# Fitting a nanobody to a bacterial ribonuclease P protein

A surface that mixes basic side chains, hydrophobic patches and exposed backbone poses a chemical problem: a binder must cover the greasy parts while replacing the hydrogen bonds that polar groups make with water. This site belongs to the ribonuclease P protein component of a Clostridiales bacterium.

Target sequence: MKINTIRENHLFTRTYKKGKTSVQKPLVVYFLKDSRRSTGLRVGLTVNKKLGGAVERNRVRRILREAFRTIVLAYPELQQSGGLMIIVARSAAFGSQVKTQDMTVALKRALENLGLV

Starting nanobody: QVQLQQSGGGLVQAGGSLRLSCAASGRTFSIVASGWFRQAPGKEREFVGGIDLVYDSITYADSVRGRFTISRDDAKATVYLQMNSLKPEDTAVYYCATRTTLEGRISSQEGYIWGQGTQVTVSS

Here is the predicted structure of the unmutated complex.
């Protein structure tokens, strides 16, 4: 499975400022629709340095990436959404009991709230 | 759409305490930050404190640091301002505010949805 990523800092900034949001306990989704974009969905996954040390952040990043992969496999049409999405880990994602399925459930709820799945 | 309903406030003697509440309704899942501002007669609205719901960080204006505390109840979509050691200069209309997108510093007034305001009067 291939995921188009956001590489440009100005696209992160624009998405944070203008995107629609859905806040869940362990994560936030920002989505900025761009119907003029023909390349489909581009995604950024972020884990703020303030929330934990490098080991903990890498674990959370892995869990978040796998949750996103699970969702795209279940809802492949998501990659046709045309826009920019940023998925941000929150402090609750650093709980020792938080597993990939918890993030997957939260991510699915966030996407449902935004009308994407 | 998010709607805000404030409660609390009133008259209190210097040194006293009050707790303000701000309940959100509607698309509350879209709220990424909440803040408290105040406006005394003849003055511009000023930042009191705010909470970033994405990173769970809280910022206070210097004039209230150590005396005021922001907390929240996520299940009720409600933010609180506990005001202790109140002074006559804390007298103002207090506004709660929320953001549904990131639009700059939490202390900036841009991009907020505003509550109706609650009068707090601190007598000497």
């Amino acid at each position: 499975m291939k995921i188009n990523t956001i590489r440009e800092n100005h696209l992160f900034t624009r998405t944070y400022k203008k995107g629609k949001t859905s806040v869940q306990k362990p994560l936030v989704v920002y989505f900025l629709k761009d119907s003029r974009r023909s390349t489909g969905l581009r995604v950024g996954l972020t884990v703020n340095k303030k929330l934990g040390g490098a080991v903990e952040r890498n674990r959370v990043r892995r869990i978040l990436r796998e949750a996103f992969r699970t969702i795209v496999l279940a809802y492949p049409e998501l990659q046709q959404s045309g826009g920019l999405m940023i998925i941000v880990a929150r402090s609750a994602a650093f709980g020792s009991q938080v597993k990939t399925q918890d993030m997957t459930v939260a991510l699915k709820r966030a996407l449902e709230n935004l009308g994407l799945v | 759409q998010v709607q805000l309903q404030q409660s609390g406030g009133g008259l209190v003697q210097a040194g006293g305490s009050l707790r303000l509440s701000c309940a959100a309704s509607g698309r509350t899942f879209s709220i990424v930050a909440s803040g408290w501002f105040r406006q005394a007669p003849g003055k511009e609205r000023e930042f009191v404190g705010g909470i970033d719901l994405v990173y769970d960080s809280i910022t206070y204006a210097d004039s209230v640091r150590g005396r005021f505390t922001i907390s929240r109840d996520d299940a009720k979509a409600t933010v609180y301002l506990q005001m202790n050691s109140l002074k006559p200069e804390d007298t103002a209309v207090y506004y709660c505010a929320t953001r549904t997108t990131l639009e700059g510093r939490i202390s900036s007034q841009e991009g907020y949805i505003w509550g109706q305001g609650t009068q707090v009067t601190v007598s000497s």

All structures and outcomes here come from computation rather than experiment. Residues are numbered sequentially along each chain, not by an antibody scheme. Each trial mutates the parent, meaning the best design so far.

## 1. S30T and Y55G

Is the S30T, Y55G variant predicted to bind more strongly than the parent? No, far more weakly, and both mutations are discarded.

In the parent, Ser30 in CDR1 makes a backbone hydrogen bond with target Thr21, and Tyr55 in CDR2 rests against target Asn48 and Val88. Glycine removes that ring, while threonine adds a methyl group beside a target strand. The variant has no reliable pose, and either mutation could be responsible.

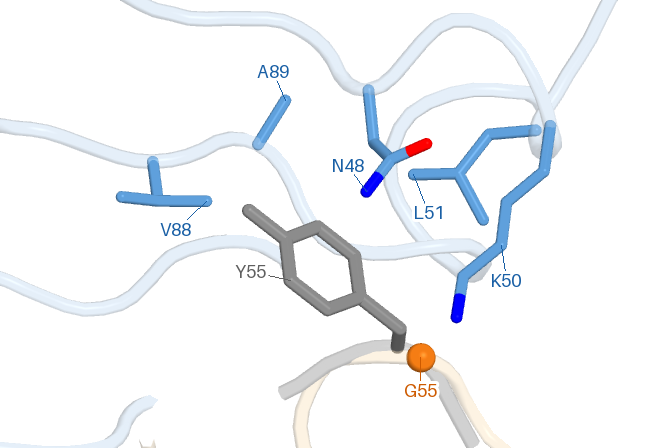
Y55G near target Asn48, Leu51 and Val88, with the old side chain gray, the new residue orange and target residues blue. The close-ups each come from a single predicted structure, whose polar contacts are dashed; a bond that most other predictions lack is treated as absent in the text.

## 2. D56E and E103S

Do D56E and E103S impair binding? No, they improve predicted binding, and both are carried forward.

Binder Asp56 forms a salt bridge with target Arg90 and a hydrogen bond with Ser91. The longer glutamate bonds to both the side chain and backbone of Ser91, without the bridge in this model. In CDR3, Glu103 only grazes target Lys17, and serine makes no lasting contact. Binder Arg72 also loses its unfavorable proximity to Arg90. The individual contributions cannot be separated.

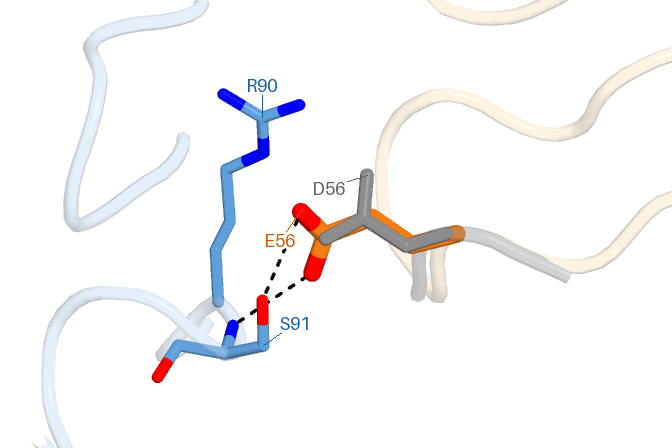
D56E beside target Arg90 and Ser91.

## 3. V54I, E56D and T101L

Are V54I, E56D and T101L likely to strengthen binding? No, they are predicted to weaken it greatly, so the parent stays.

Binder Val54 sits against target Val28 and Val88, where isoleucine may be too large. Leucine lacks the hydroxyl that lets binder Thr101 bond to the backbone of target Lys17. No dependable pose emerges. Because the starting design docks with Asp56, that reversal alone seems an unlikely cause.

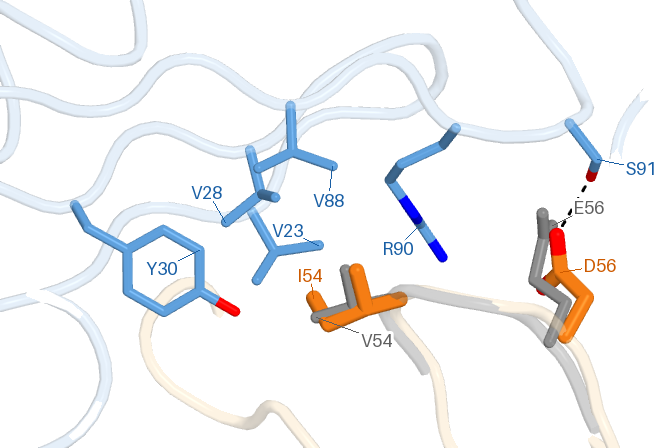
V54I and E56D with target Val28, Val88, Arg90 and Ser91.

## 4. L102G

Could L102G give the binder a tighter hold? Yes, a much tighter one in the model, and this variant becomes the parent.

Leu102 in CDR3 lies against target Tyr16 and shares a backbone hydrogen bond with it. Glycine keeps the bond, and binder Ser103 now settles against Tyr16, although Thr101 loses its packing against target Lys17. A smaller, more flexible residue may let the loop fit with less strain.

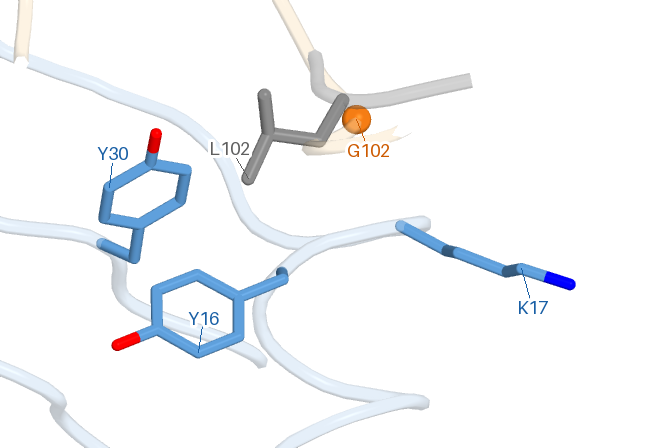
L102G with target Tyr16, Lys17 and Tyr30.

## 5. R27N and S103P

Is the R27N, S103P variant a stronger binder than the parent? No, it is predicted to be far weaker and is dropped.

Arg27 in CDR1 hydrogen-bonds to the backbone of target Asn113, a contact the shorter asparagine loses. Binder Pro103 still meets target Tyr16, and Thr101 regains its packing against target Lys17. The lost bond, a stiffened CDR3 or both could explain the decline.

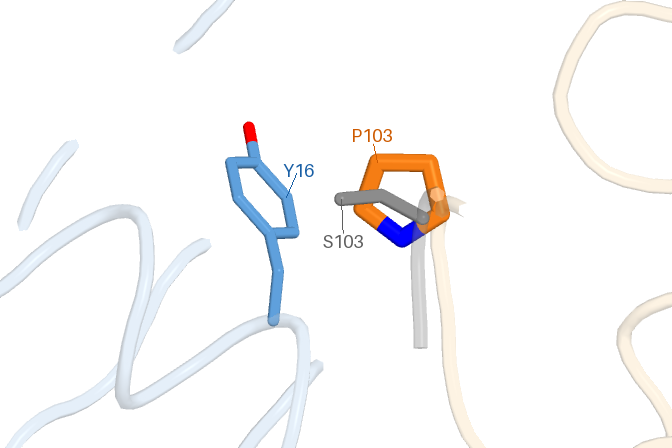
S103P beside target Tyr16.

## 6. T101Y and S103M

Do T101Y and S103M impair binding? Yes, predicted binding is impaired, and neither is kept.

At binder position 101, tyrosine trades a hydrogen bond to the target Lys17 backbone for packing along Lys17, Lys18 and Gly19. Binder Met103 only brushes target Thr13 and Tyr16, whereas serine sits against Tyr16. The added surface apparently fails to repay these losses, even with binder Glu56 gaining a salt bridge to target Arg90.

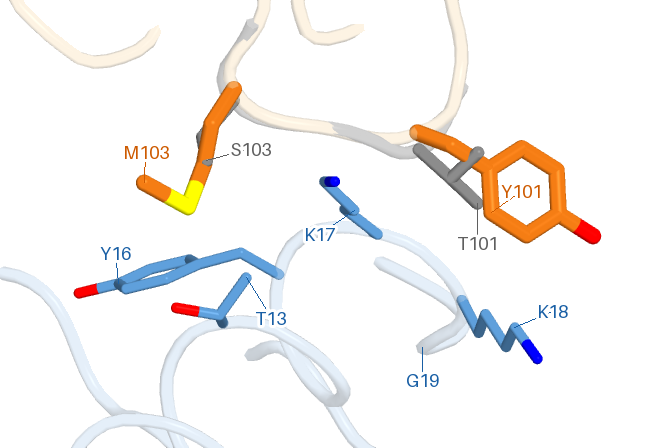
T101Y and S103M with target Thr13, Tyr16, Lys17, Lys18 and Gly19.

## 7. L53Q and Y55S

Are L53Q and Y55S likely to strengthen binding? No, they are expected to weaken it sharply, and the parent stands.

Binder Gln53 preserves leucine's backbone hydrogen bond with target Arg90. Ser55, however, loses the ring's contacts with target Asn48 and Val88, and neighboring Val54 also leaves Val88. A salt bridge from binder Glu56 to Arg90 does not compensate. Lost packing is a plausible cause, though a polar residue at 53 may also hurt.

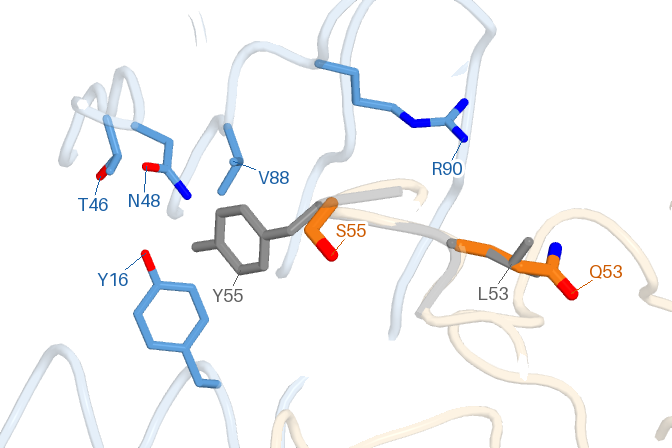
Y55S and L53Q with target Asn48, Val88 and Arg90.

## 8. F29L, L53V and S57I

Could F29L, L53V and S57I tighten the binder's hold? Yes, the modelled hold is tighter, and all three enter the parent.

Like phenylalanine, binder Leu29 pairs its backbone with target Val23 and touches Asn113, but it gives up Ser22. Binder Val53 keeps the backbone bond with target Arg90, and Ile57 skims target Lys50, where serine has no stable contact.

Elsewhere, binder Arg27 gains a hydrogen bond to target Asn113, Val54 a backbone bond to Arg90, and Tyr55 contact with Leu51. These gains may outweigh losing Val54's contact with target Val88 and Glu56's bond to the Ser91 backbone. No single mutation can take the credit.

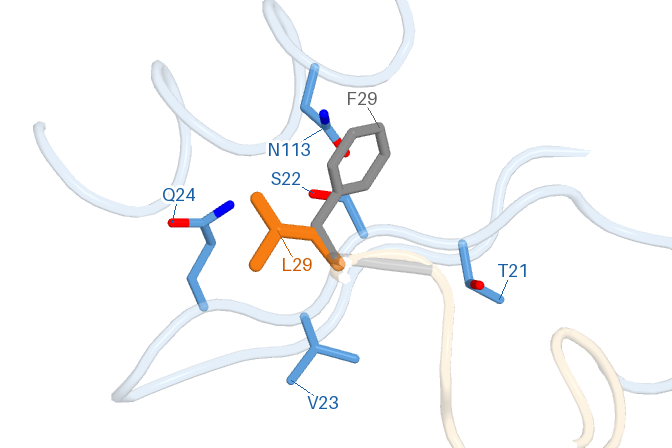
F29L with target Ser22, Val23 and Asn113.

## 9. I31E and I57H

Is the I31E, I57H variant a stronger binder than the parent? No, it is computed to be much weaker and is set aside.

Binder Ile31 and Ile57 lightly touch target Val23 and Lys50, respectively. The variant docks differently, with Glu31 engaging target Arg90 and Ser91, and His57 against target Lys17. The added carboxylate may draw CDR1 toward the spot that CDR2 normally occupies.

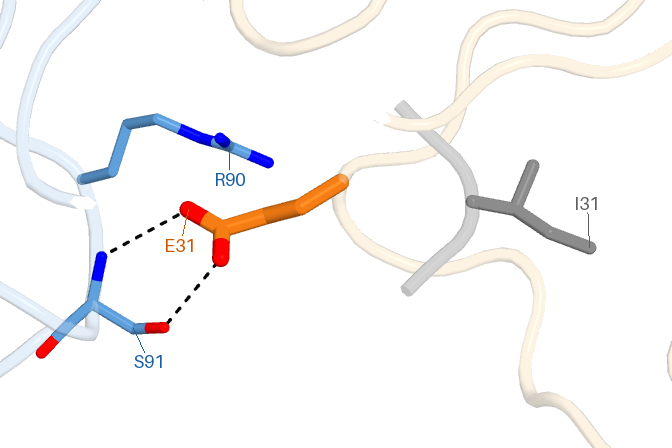
I31E with target Arg90 and Ser91, the old binder laid onto the new pose.

## 10. Y55V

Does Y55V impair binding? Yes, the predicted loss is large, so tyrosine stays.

Binder Tyr55 spans target Asn48, Leu51 and Val88. With valine, no trustworthy pose is found. This single mutation suggests that hydrophobicity is not enough, and that the patch needs the ring's reach and breadth.

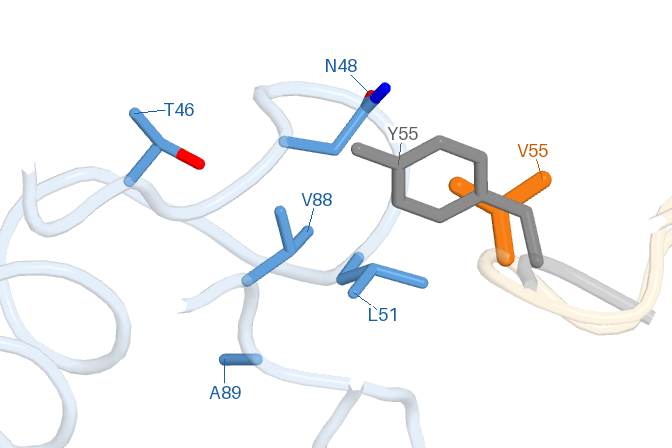
Y55V with target Asn48, Leu51 and Val88.

## 11. S103Y

Is S103Y likely to strengthen binding? No, it is predicted to weaken it greatly, and serine is retained.

Binder Ser103 lies against target Tyr16, but tyrosine lies against Lys17 instead, and binder Gly102 loses a backbone hydrogen bond with target Tyr30. As with methionine earlier, a bulky side chain may not fit beside Tyr16.

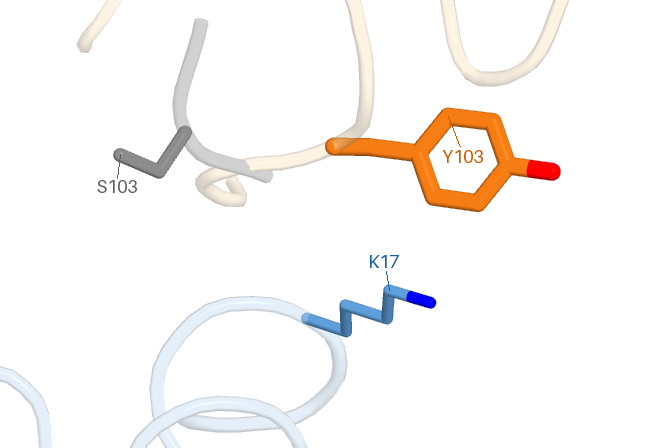
S103Y with target Lys17, the old binder laid onto the new pose.

## 12. S30Y

Could S30Y give the binder a tighter hold? No, the expected hold is far looser, and the parent is unchanged.

Binder Ser30 makes a backbone hydrogen bond with target Thr21, while the tyrosine variant cannot be placed reliably. Such close approach probably leaves little room for a ring, and crowding could also apply to threonine in trial 1.

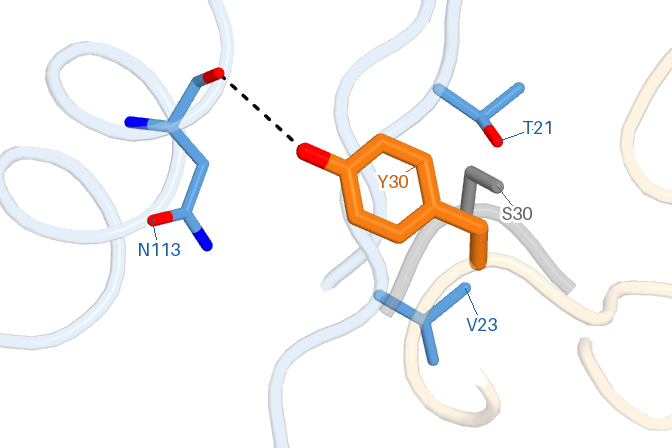
S30Y with target Thr21, Val23 and Asn113.

## 13. E56L

Is the E56L variant a stronger binder than the parent? No, it is predicted to be far weaker and is rejected.

In the current parent, Glu56 forms a salt bridge with target Arg90 and a hydrogen bond with Ser91. Leucine's side chain can supply neither, which may explain why no convincing pose remains.

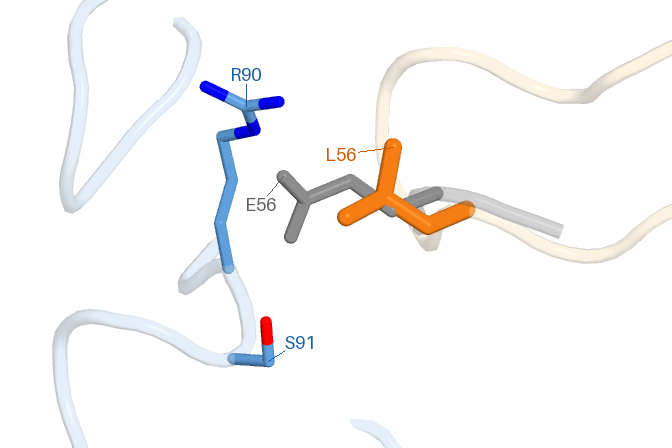
E56L beside target Arg90 and Ser91.

## 14. E56Y

Does E56Y impair binding? Yes, severely in the model, so glutamate remains.

Tyrosine can hydrogen-bond, but it is bulky and uncharged, and the pose again becomes uncertain. A hydroxyl on a rigid ring seems a poor substitute for a carboxylate facing target Arg90 and Ser91.

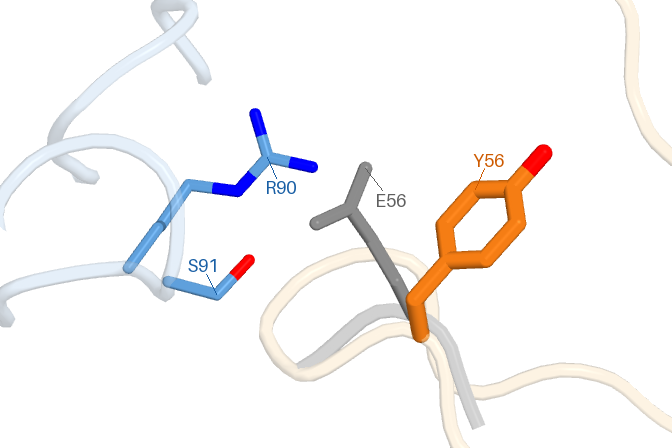
E56Y beside target Arg90 and Ser91.

## 15. V53N

Is V53N likely to strengthen binding? No, predicted binding falls steeply, and valine is kept.

Binder Asn53 retains the backbone bond with target Arg90, and Val54 regains contact with target Val88. Farther away, binder Arg27 loses a hydrogen bond to target Asn113, and Gly102 its bond to target Tyr30. A polar side chain may shift how the loops sit, but the local contacts do not explain so large a loss.

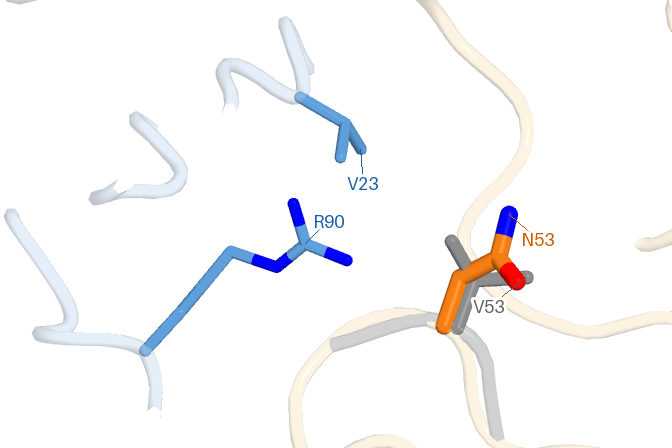
V53N with target Val23 and Arg90.

## What this target wants

The best design comes from trial 8 and carries F29L, L53V, D56E, S57I, L102G and E103S. It has a confidently modelled interface and is predicted to bind far better than the starting nanobody.

Final sequence: QVQLQQSGGGLVQAGGSLRLSCAASGRTLSIVASGWFRQAPGKEREFVGGIDVVYEIITYADSVRGRFTISRDDAKATVYLQMNSLKPEDTAVYYCATRTTGSGRISSQEGYIWGQGTQVTVSS

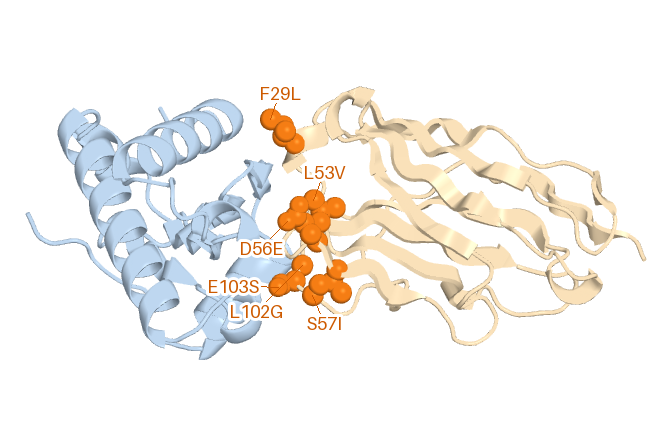
The final complex, with the target pale blue, the binder pale orange and side chains that differ from the start as orange spheres.

In CDR1, the predictions favor backbone bonding along the target strand at Thr21 and Val23, with leucine at binder position 29, a small serine at 30 and a long arginine at 27 reaching target Asn113. In CDR2, they favor compact hydrophobic residues at 53 and 54, tyrosine at 55 across target Asn48, Leu51 and Val88, and a carboxylate at 56 facing target Arg90 and Ser91. In CDR3, they favor Thr101, Gly102 and Ser103, small residues that fit closely around target Tyr16 and Lys17.

The predictions argue against bulk at binder positions 30 and 103, shrinking 55, removing the charge at 56 or placing an amide at 53. Less certainly, since these mutations come with others, they also discourage an acid at 31 and a large residue at 101.